# Substitutions in an antibody Fv against an MmcQ/YjbR family protein

The target was an MmcQ/YjbR family DNA-binding protein from Bacteroidales. Its site combined a helix and loop rich in aromatic and basic residues with neighbouring strands and a second loop.

Target sequence: MNIEEFREYCLSMDGVTEKTPFGKFARRYDSILVFYILDHMFCFVDMDDFTSVTVKSTPEEIAEIRNRHLSVSNPLNQSLRHWIQLNLNGDIPDPEIYTLVQRAYTLVQSKYTPKKNP

Starting Fv: VH: QVQLQQSGPRLVRPSQTLSLTCAISGDSVSSTSSLWSWIRQSPSRGLEWLGFTYYDSRWTNDYAVSVKSRITVNPDTSRNQFTLQLNSVTPEDTALYYCARAGYTKDDSAGAFDYWGQGTLVTVSS VL: QSALTQPASVSGSPGQSITISCTGTSSNIGFLDIVSWYQQHPDKAPKVLLYEVSKRPSGVSSRFSGSKSGNTASLTISGLQAEDQADYHCSSLDIDMKWVFGGGTKLTVL

Co-folded model of the target and the binder:
């Protein structure tokens, strides 16, 4: 996949917006594109070096992904408890990457959807 | 040279709304290279970021989780200022309140609060 | 409870070097290099000393230096001087785009 295909996929999901928010704080982060649902981040990529996709997840799912695949790393070389970096063009098929992005979207959407009267 | 001048009442009764104003000179509240924040300081909690507003194609606000349900930060482009409104205050909101600018896209303090107002000590008491 | 942990106080003698630590998590200090340090003298607003971990604004002495390893940032003051006696605060931008601060460190110059 390329960055344009990936952007179109993320933006096709209901309520998704995109920003480059970290560039506001340091110019070297100008190319980090972040996807949001309900004003919360679920996924980010580097537009100038599209070699990985970082998704929000649970510690349990992250452990499972690490057991299945070698093409994973810590986002920005940092151990984030609820984030995992999926390296492209490795042992993760593109359809599984899209599935994990969809799961990140659903995870964040369900966490921050306001509860209504039951 | 950027200067931030604060104004507002120093005594507020419990359950009322705390309102503070930060007037800006030497920059614009609608500058796309600046974020405009409120930060408070108390002996028990130290410095605490409360929220910001900034303009980039549209106005964006974000707030600390601890005050999110009670806070509003609003720009006023006609007066070149921004305001803090904190609803339903309690004595726990007693603090020294600062407005501050976070500069970005500049080399001299990106991602940090480079200009601060003089501070307003707000006491919440009956 | 502050999101970032600093020692409550540190002390040193003139001419010595001291280091103030600031420990957070992988979601803040350990996420991006958006980490800053502030000096605050009594009855004054904070003044930025360092931004982006180790960068000094114009007019800040090279005696102030910064570093980061994992989830801990450090401010080092070399050639300690009497005017360095102040409170020092660290700050980080977290992954949710919110600033968090340390509890502050009182530096005493003996």
């Amino acid at each position: 996949m390329n960055i344009e295909e990936f952007r179109e996929y993320c933006l096709s999901m209901d309520g998704v917006t995109e920003k480059t928010p970290f560039g506001k704080f340091a110019r070297r982060y100008d190319s980090i594109l972040v996807f949001y649902i309900l004003d919360h981040m679920f996924c980010f990529v580097d537009m100038d070096d599209f070699t990985s996709v970082t998704v929000k997840s649970t510690p349990e799912e992250i452990a499972e992904i690490r057991n299945r695949h070698l093409s994973v790393s810590n986002p920005l070389n940092q151990s984030l408890r609820h984030w995992i970096q999926l390296n492209l063009n490795g042992d993760i098929p593109d359809p599984e990457i899209y599935t994990l992005v969809q799961r990140a979207y659903t995870l964040v959407q369900s966490k921050y959807t306001p509860k209504k009267n039951p | 040279q950027v200067q931030l001048q604060q104004s507002g009442p120093r005594l507020v009764r419990p359950s009322q709304t705390l309102s503070l104003t930060c007037a800006i000179s030497g920059d614009s509240v609608s500058s796309t290279s600046s974020l405009w924040s409120w930060i408070r300081q108390s002996p028990s909690r130290g410095l605490e970021w409360l929220g910001f507003t900034y303009y980039d194609s549209r106005w964006t606000n974000d707030y600390a989780v601890s005050v999110k349900s009670r806070i509003t930060v609003n720009p006023d482009t006609s007066r070149n200022q921004f305001t803090l409104q904190l609803n339903s205050v309690t004595p726990e909101d007693t603090a020294l309140y600062y407005c501050a600018r976070a500069g970005y896209t500049k080399d001299d303090s990106a991602g940090a609060f480079d200009y601060w107002g003089q501070g307003t000590l707000v006491t919440v008491s009956s | 409870q502050s999101a970032l942990t600093q020692p409550a106080s540190v002390s040193g003698s003139p001419g010595q070097s001291i280091t103030i630590s600031c420990t957070g998590t992988s979601s803040n200090i350990g996420f991006l290099d958006i980490v800053s340090w502030y000096q605050q003298h009594p009855d004054k607003a904070p003044k930025v000393l360092l931004y982006e971990v180790s960068k000094r604004p114009s007019g800040v002495s090279s005696r102030f230096s910064g570093s980061k390893s994992g989830n801990t940032a450090s401010l080092t003051i070399s050639g300690l001087q009497a005017e360095d006696q102040a409170d020092y605060h660290c700050s980080s931008l977290d992954i949710d785009m919110k600033w968090v601060f340390g509890g502050g460190t009182k530096l005493t110059v003996l």

All structures and binding outcomes here were computed, not measured. Numbering runs sequentially along each chain, without an antibody scheme. Binder residues are marked heavy-chain or light-chain, and unmarked residues belong to the target.

## Step 1: light-chain Ile95→Glu

Light-chain Ile95, in CDR-L3, rested against target Met41 and Trp83. The glutamate variant behaved in prediction as a greatly improved binder and became the baseline.

Glutamate still touched Met41, but also formed a salt bridge with Lys56 and a hydrogen bond to Trp83. It probably satisfied polar partners that isoleucine could not.

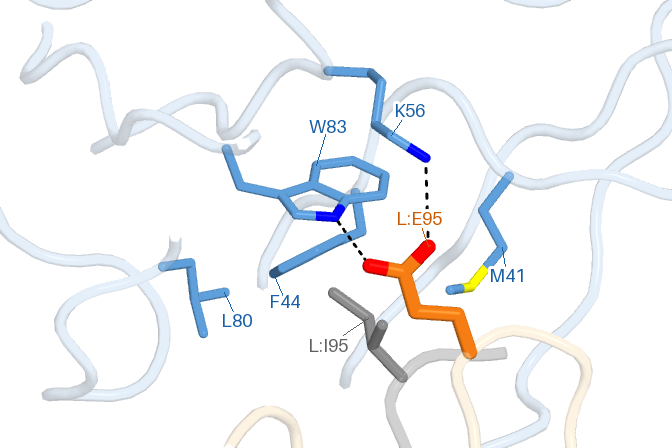
Light-chain Ile95→Glu, with the old side chain gray, the new one orange, and target residues including Met41, Lys56 and Trp83 blue. Here and below, any dashes link polar atoms that lie close in one sampled model; the text counts only contacts that most of the models share.

## Step 2: light-chain Phe31→Trp and Glu52→Tyr

Light-chain Phe31, in CDR-L1, lay among Phe22, Met41, Leu76, Leu80 and Trp83, while light-chain Glu52, in CDR-L2, paired with Arg28. Predicted binding was far weaker than the baseline's, and both substitutions were dropped.

Tryptophan retained only Phe22 and Leu80, and tyrosine merely grazed Arg28. An oversized ring, the lost salt bridge, or both could have been responsible.

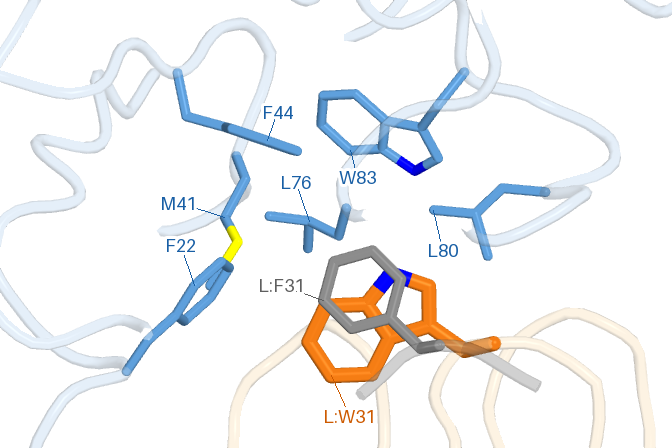
Light-chain Phe31→Trp among target residues including Phe22, Leu80 and Trp83.

## Step 3: light-chain Glu95→Met

Light-chain Glu95 engaged Met41, Lys56 and Trp83. Carrying methionine, the binder formed a weaker modelled interaction than the baseline, so glutamate stayed.

Methionine simply leaned on Trp83. Both hydrophobic residues tried here trailed glutamate, suggesting that its polar bonds mattered.

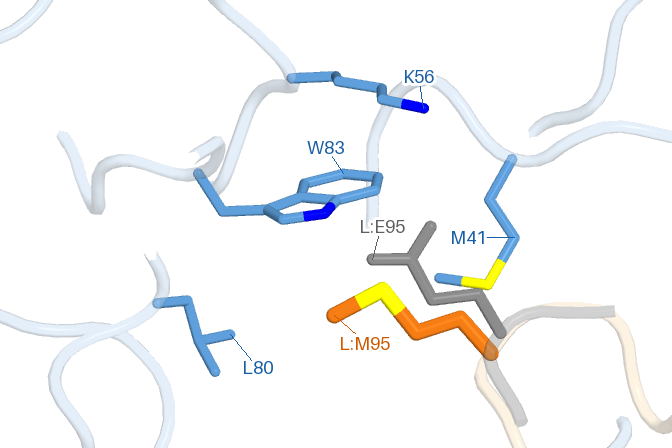
Light-chain Glu95→Met with target Met41, Lys56, Leu80 and Trp83.

## Step 4: heavy-chain Thr105→Gly and Asp108→Pro

Neither CDR-H3 residue had a lasting contact with the target. The pair's computed effect on binding was an improvement, and both entered the baseline.

Heavy-chain Gly105 made a backbone-to-backbone hydrogen bond with Lys24, and heavy-chain Ala110 settled against Phe25, although heavy-chain Asp56 lost its salt bridge to Lys24. Glycine may have let the backbone approach, while proline, itself off the target, may have stiffened the loop. Their contributions were not separated.

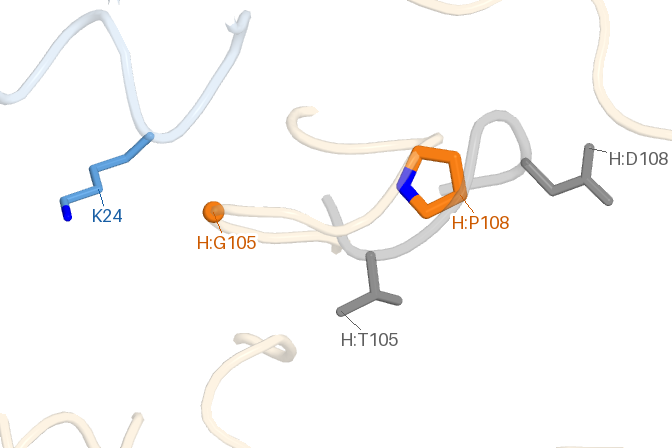
Heavy-chain Thr105→Gly and Asp108→Pro near target Lys24, with the old binder overlaid on the new pose.

## Step 5: heavy-chain Gly105→Pro and light-chain Ser26→Asp

Heavy-chain Gly105 bonded to the Lys24 backbone, while light-chain Ser26, in CDR-L1, touched Leu80 and bonded to the Arg81 backbone. The variant was predicted to be a poorer binder than the baseline and was set aside.

Aspartate added a hydrogen bond to the His82 backbone, but proline lost the bond to Lys24. Proline's rigidity and missing amide hydrogen offered a plausible explanation, though aspartate could have contributed.

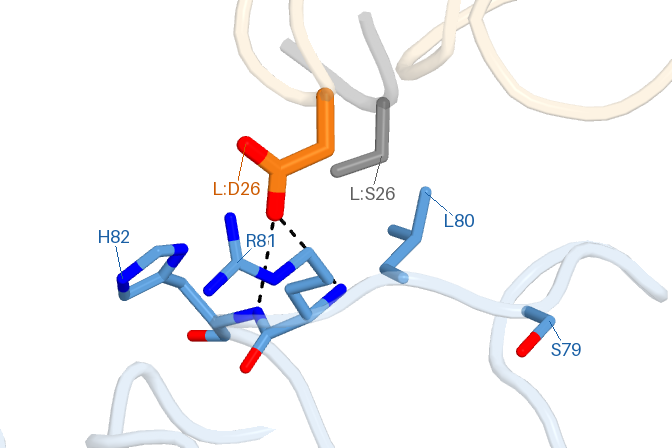
Light-chain Ser26→Asp beside target Ser79, Leu80, Arg81 and His82.

## Step 6: heavy-chain Asp107→Thr

Heavy-chain Asp107, in CDR-H3, had no persistent partner on the target. With threonine, predicted binding was on par with the baseline, which was retained.

Threonine found no partner either, presumably why the lost charge mattered little.

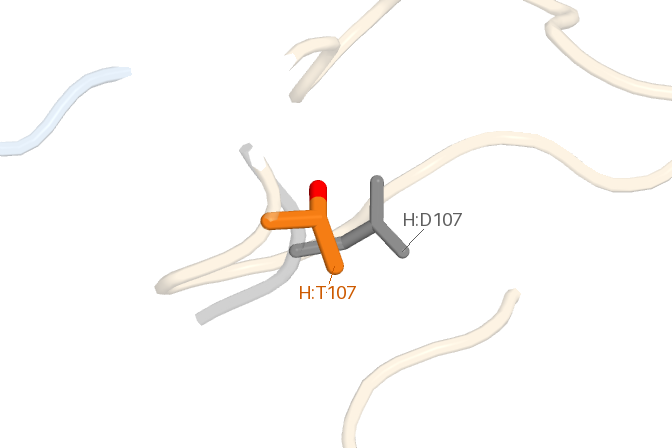
Heavy-chain Asp107→Thr, with no target residue near enough to draw.

## Step 7: light-chain Leu32→Phe

Light-chain Leu32, in CDR-L1, sat against Phe22 and Tyr29. Carrying phenylalanine, the binder made a weaker computed interaction than the baseline, and leucine stayed.

The ring kept both partners and reached Leu76, but heavy-chain Tyr104 and Ala110 came away from Phe25. The added bulk may have shifted the wider interface.

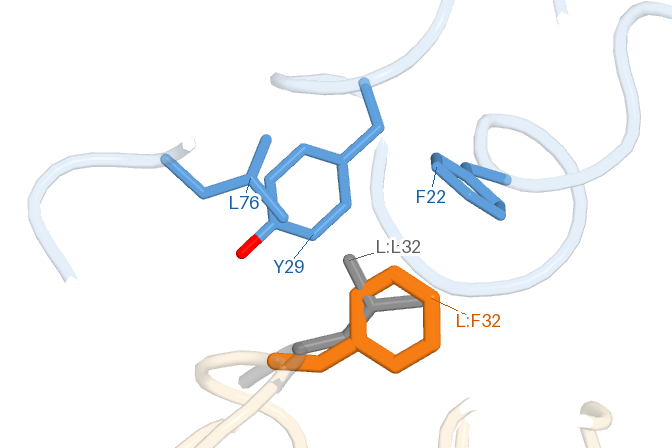
Light-chain Leu32→Phe with target Phe22, Tyr29 and Leu76.

## Step 8: heavy-chain Ala102→Leu

Heavy-chain Ala102, in CDR-H3, made no consistent target contact. Judged against the baseline, leucine improved predicted binding and was carried forward.

It reached Phe25, probably filling space beside the ring that a methyl group had left empty.

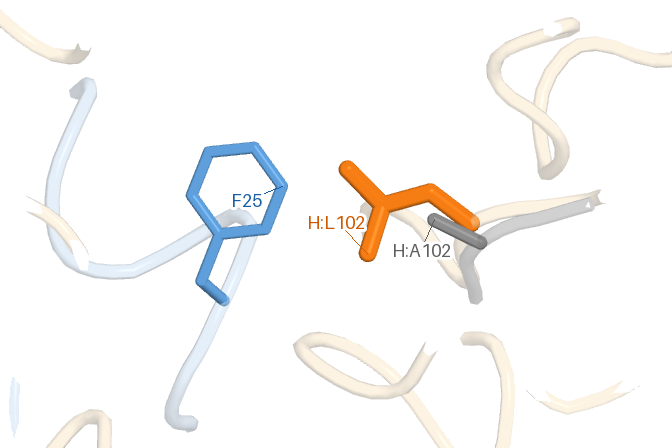
Heavy-chain Ala102→Leu beside target Phe25.

## Step 9: light-chain Leu32→Phe alongside heavy-chain Leu102

Light-chain Leu32 still touched Phe22 and Tyr29 in the updated baseline. This time the phenylalanine variant was modelled as a severely compromised binder, and it was again dropped.

The ring added Leu76 as before, and the contacts did not explain the larger penalty.

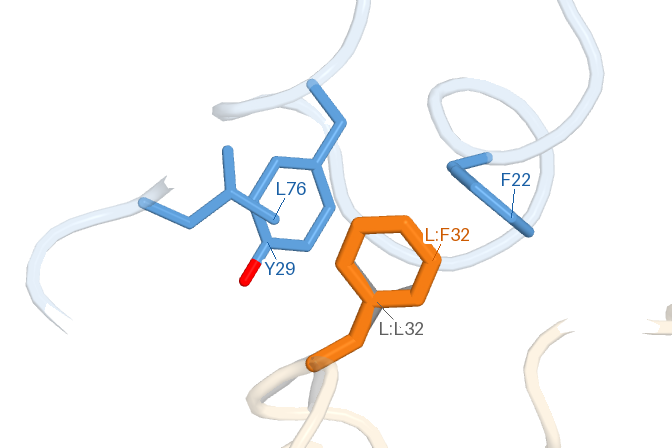
Light-chain Leu32→Phe beside target Phe22, Tyr29 and Leu76.

## Step 10: heavy-chain Tyr104→Ser

Heavy-chain Tyr104, in CDR-H3, lay against Lys24 and Phe25. The serine variant's expected binding was weaker than the baseline's, so tyrosine remained.

Serine kept Lys24 but lost Phe25, apparently being too short to span both.

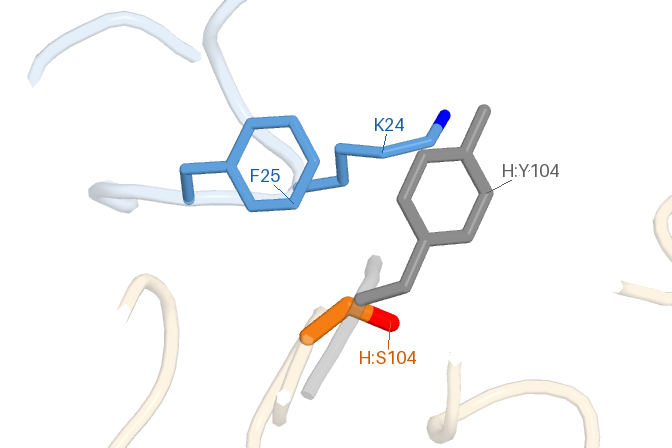
Heavy-chain Tyr104→Ser with target Lys24 and Phe25.

## Step 11: heavy-chain Leu102→Tyr

Heavy-chain Leu102 pressed against Phe25. With tyrosine there, the binder formed a weaker predicted interaction, and the baseline stood.

Tyrosine touched Phe25 and hydrogen-bonded to its backbone, but heavy-chain Gly105 lost its bond to Lys24 and heavy-chain Ala110 left Phe25. Leucine seemed long enough to reach the ring yet small enough to leave CDR-H3 undisturbed.

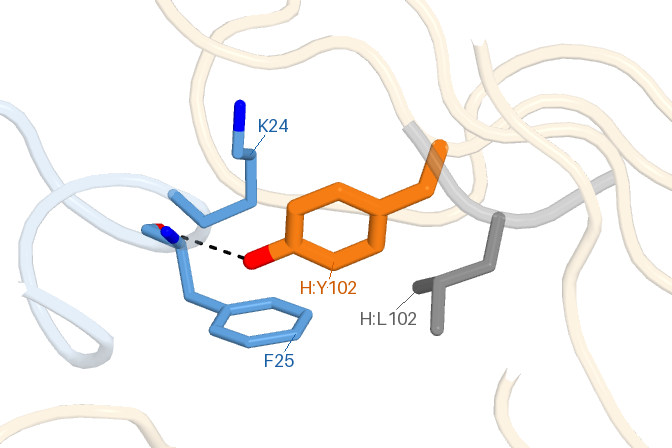
Heavy-chain Leu102→Tyr near target Lys24 and Phe25.

## Step 12: light-chain Asp33→Tyr

Light-chain Asp33, in CDR-L1, formed a salt bridge with Arg28 and bonded through its backbone to Tyr29. Tyrosine's computed effect on binding was about neutral, and the baseline kept aspartate.

The salt bridge disappeared, while the backbone bond and packing against Arg28 survived. Either the charge pair contributed little or the ring compensated for it.

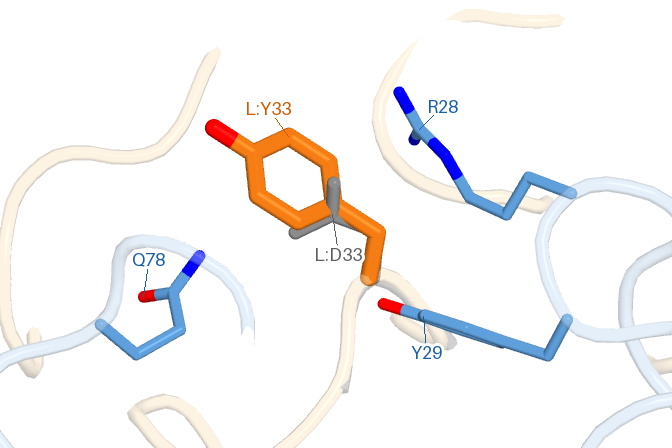
Light-chain Asp33→Tyr with target Arg28, Tyr29 and Gln78.

## Step 13: heavy-chain Ala110→Met and light-chain Met97→Phe

Heavy-chain Ala110, in CDR-H3, touched Phe25, and light-chain Met97, in CDR-L3, spanned Pro21, Phe22 and Phe25. The variant behaved in prediction as a far poorer binder than the baseline and was discarded.

The new methionine extended to Ala26 and Arg27, but the phenylalanine lacked the Phe22 contact, and heavy-chain Gly105 lost its backbone bond. Either enlargement, or both, may have crowded the space around Phe25.

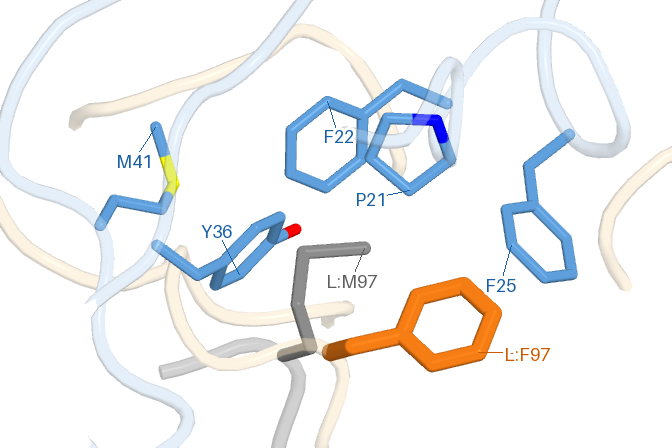
Light-chain Met97→Phe among target residues including Pro21, Phe22 and Phe25.

## Step 14: heavy-chain Leu35→Val and light-chain Leu93→Gly

These leucines, in CDR-H1 and CDR-L3 respectively, both flanked Phe25. Modelled binding of the double variant was weaker than the baseline's, so both leucines stayed.

Neither replacement held contact with the target. Shortening them probably loosened the enclosure around Phe25, though the cost could not be assigned to either alone.

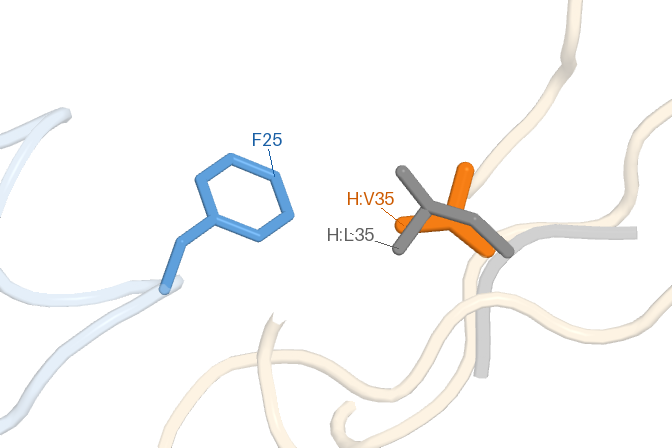
Heavy-chain Leu35→Val beside target Phe25.

## Step 15: heavy-chain Leu35→Asn

Heavy-chain Leu35, against Phe25, was now changed alone. Carrying asparagine, the binder made a far weaker predicted interaction than the baseline, which was kept.

Asparagine did not engage the target, and heavy-chain Ala110 also lost Phe25. Since asparagine roughly resembles leucine in shape, its polarity was the likely problem beside a nonpolar ring.

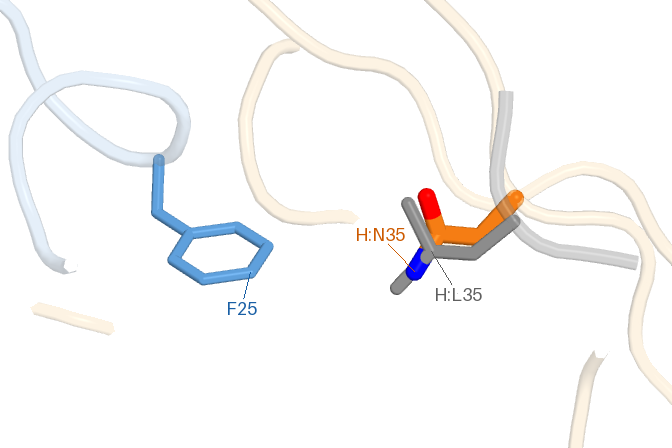
Heavy-chain Leu35→Asn beside target Phe25.

## Step 16: light-chain Trp99→Leu

Light-chain Trp99, in CDR-L3, also bordered Phe25. Judged against the baseline, leucine reduced computed binding and was not adopted.

It only brushed Phe25, while heavy-chain Tyr104 and Ala110 left the ring and heavy-chain Gly105 lost its bond to Lys24. The broad indole may have held Phe25 in position against CDR-H3.

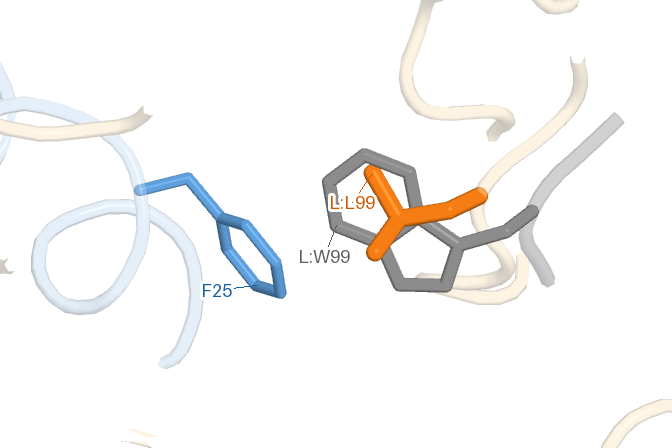
Light-chain Trp99→Leu beside target Phe25.

## The final design

The highest-ranked variant was the baseline from step 8, carrying light-chain Ile95→Glu and heavy-chain Ala102→Leu, Thr105→Gly and Asp108→Pro. It was predicted to bind far better than the starting Fv, with a confidently modelled interface.

Final Fv: VH: QVQLQQSGPRLVRPSQTLSLTCAISGDSVSSTSSLWSWIRQSPSRGLEWLGFTYYDSRWTNDYAVSVKSRITVNPDTSRNQFTLQLNSVTPEDTALYYCARLGYGKDPSAGAFDYWGQGTLVTVSS VL: QSALTQPASVSGSPGQSITISCTGTSSNIGFLDIVSWYQQHPDKAPKVLLYEVSKRPSGVSSRFSGSKSGNTASLTISGLQAEDQADYHCSSLDEDMKWVFGGGTKLTVL

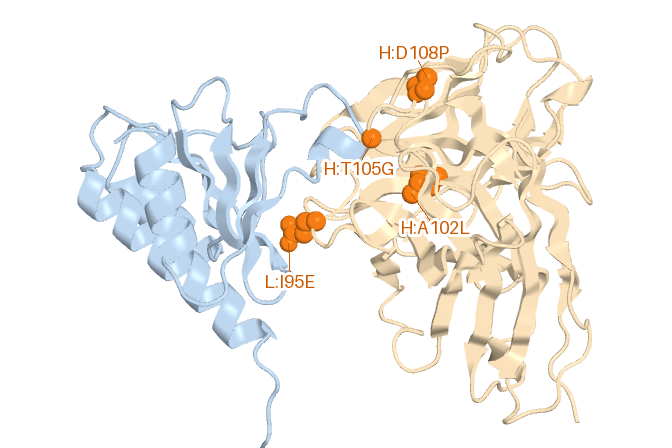
The final complex, with the target pale blue, the binder pale orange, and side chains differing from the start as orange spheres.

## What this target wants from a binder

The predictions favored a snug hydrophobic enclosure for target Phe25, built from heavy-chain Leu35, Leu102, Tyr104 and Ala110 and light-chain Ile34, Leu93, Met97 and Trp99. Beside it, light-chain Phe31 and Leu32 covered Phe22, with leucine preferred over phenylalanine at the latter position.

Among polar contacts, they favored glutamate at light-chain 95, facing Lys56 and Trp83, and a backbone bond to Lys24, which appeared with heavy-chain Gly105 and Pro108 together. Light-chain Asp33 and Glu52 paired with Arg28, although the former tolerated tyrosine.

The changes to avoid, on these predictions, were small or polar replacements around Phe25, a hydrophobic residue at light-chain 95, and extra bulk at positions already well filled. Larger side chains often gained a local contact while the interface lost others elsewhere.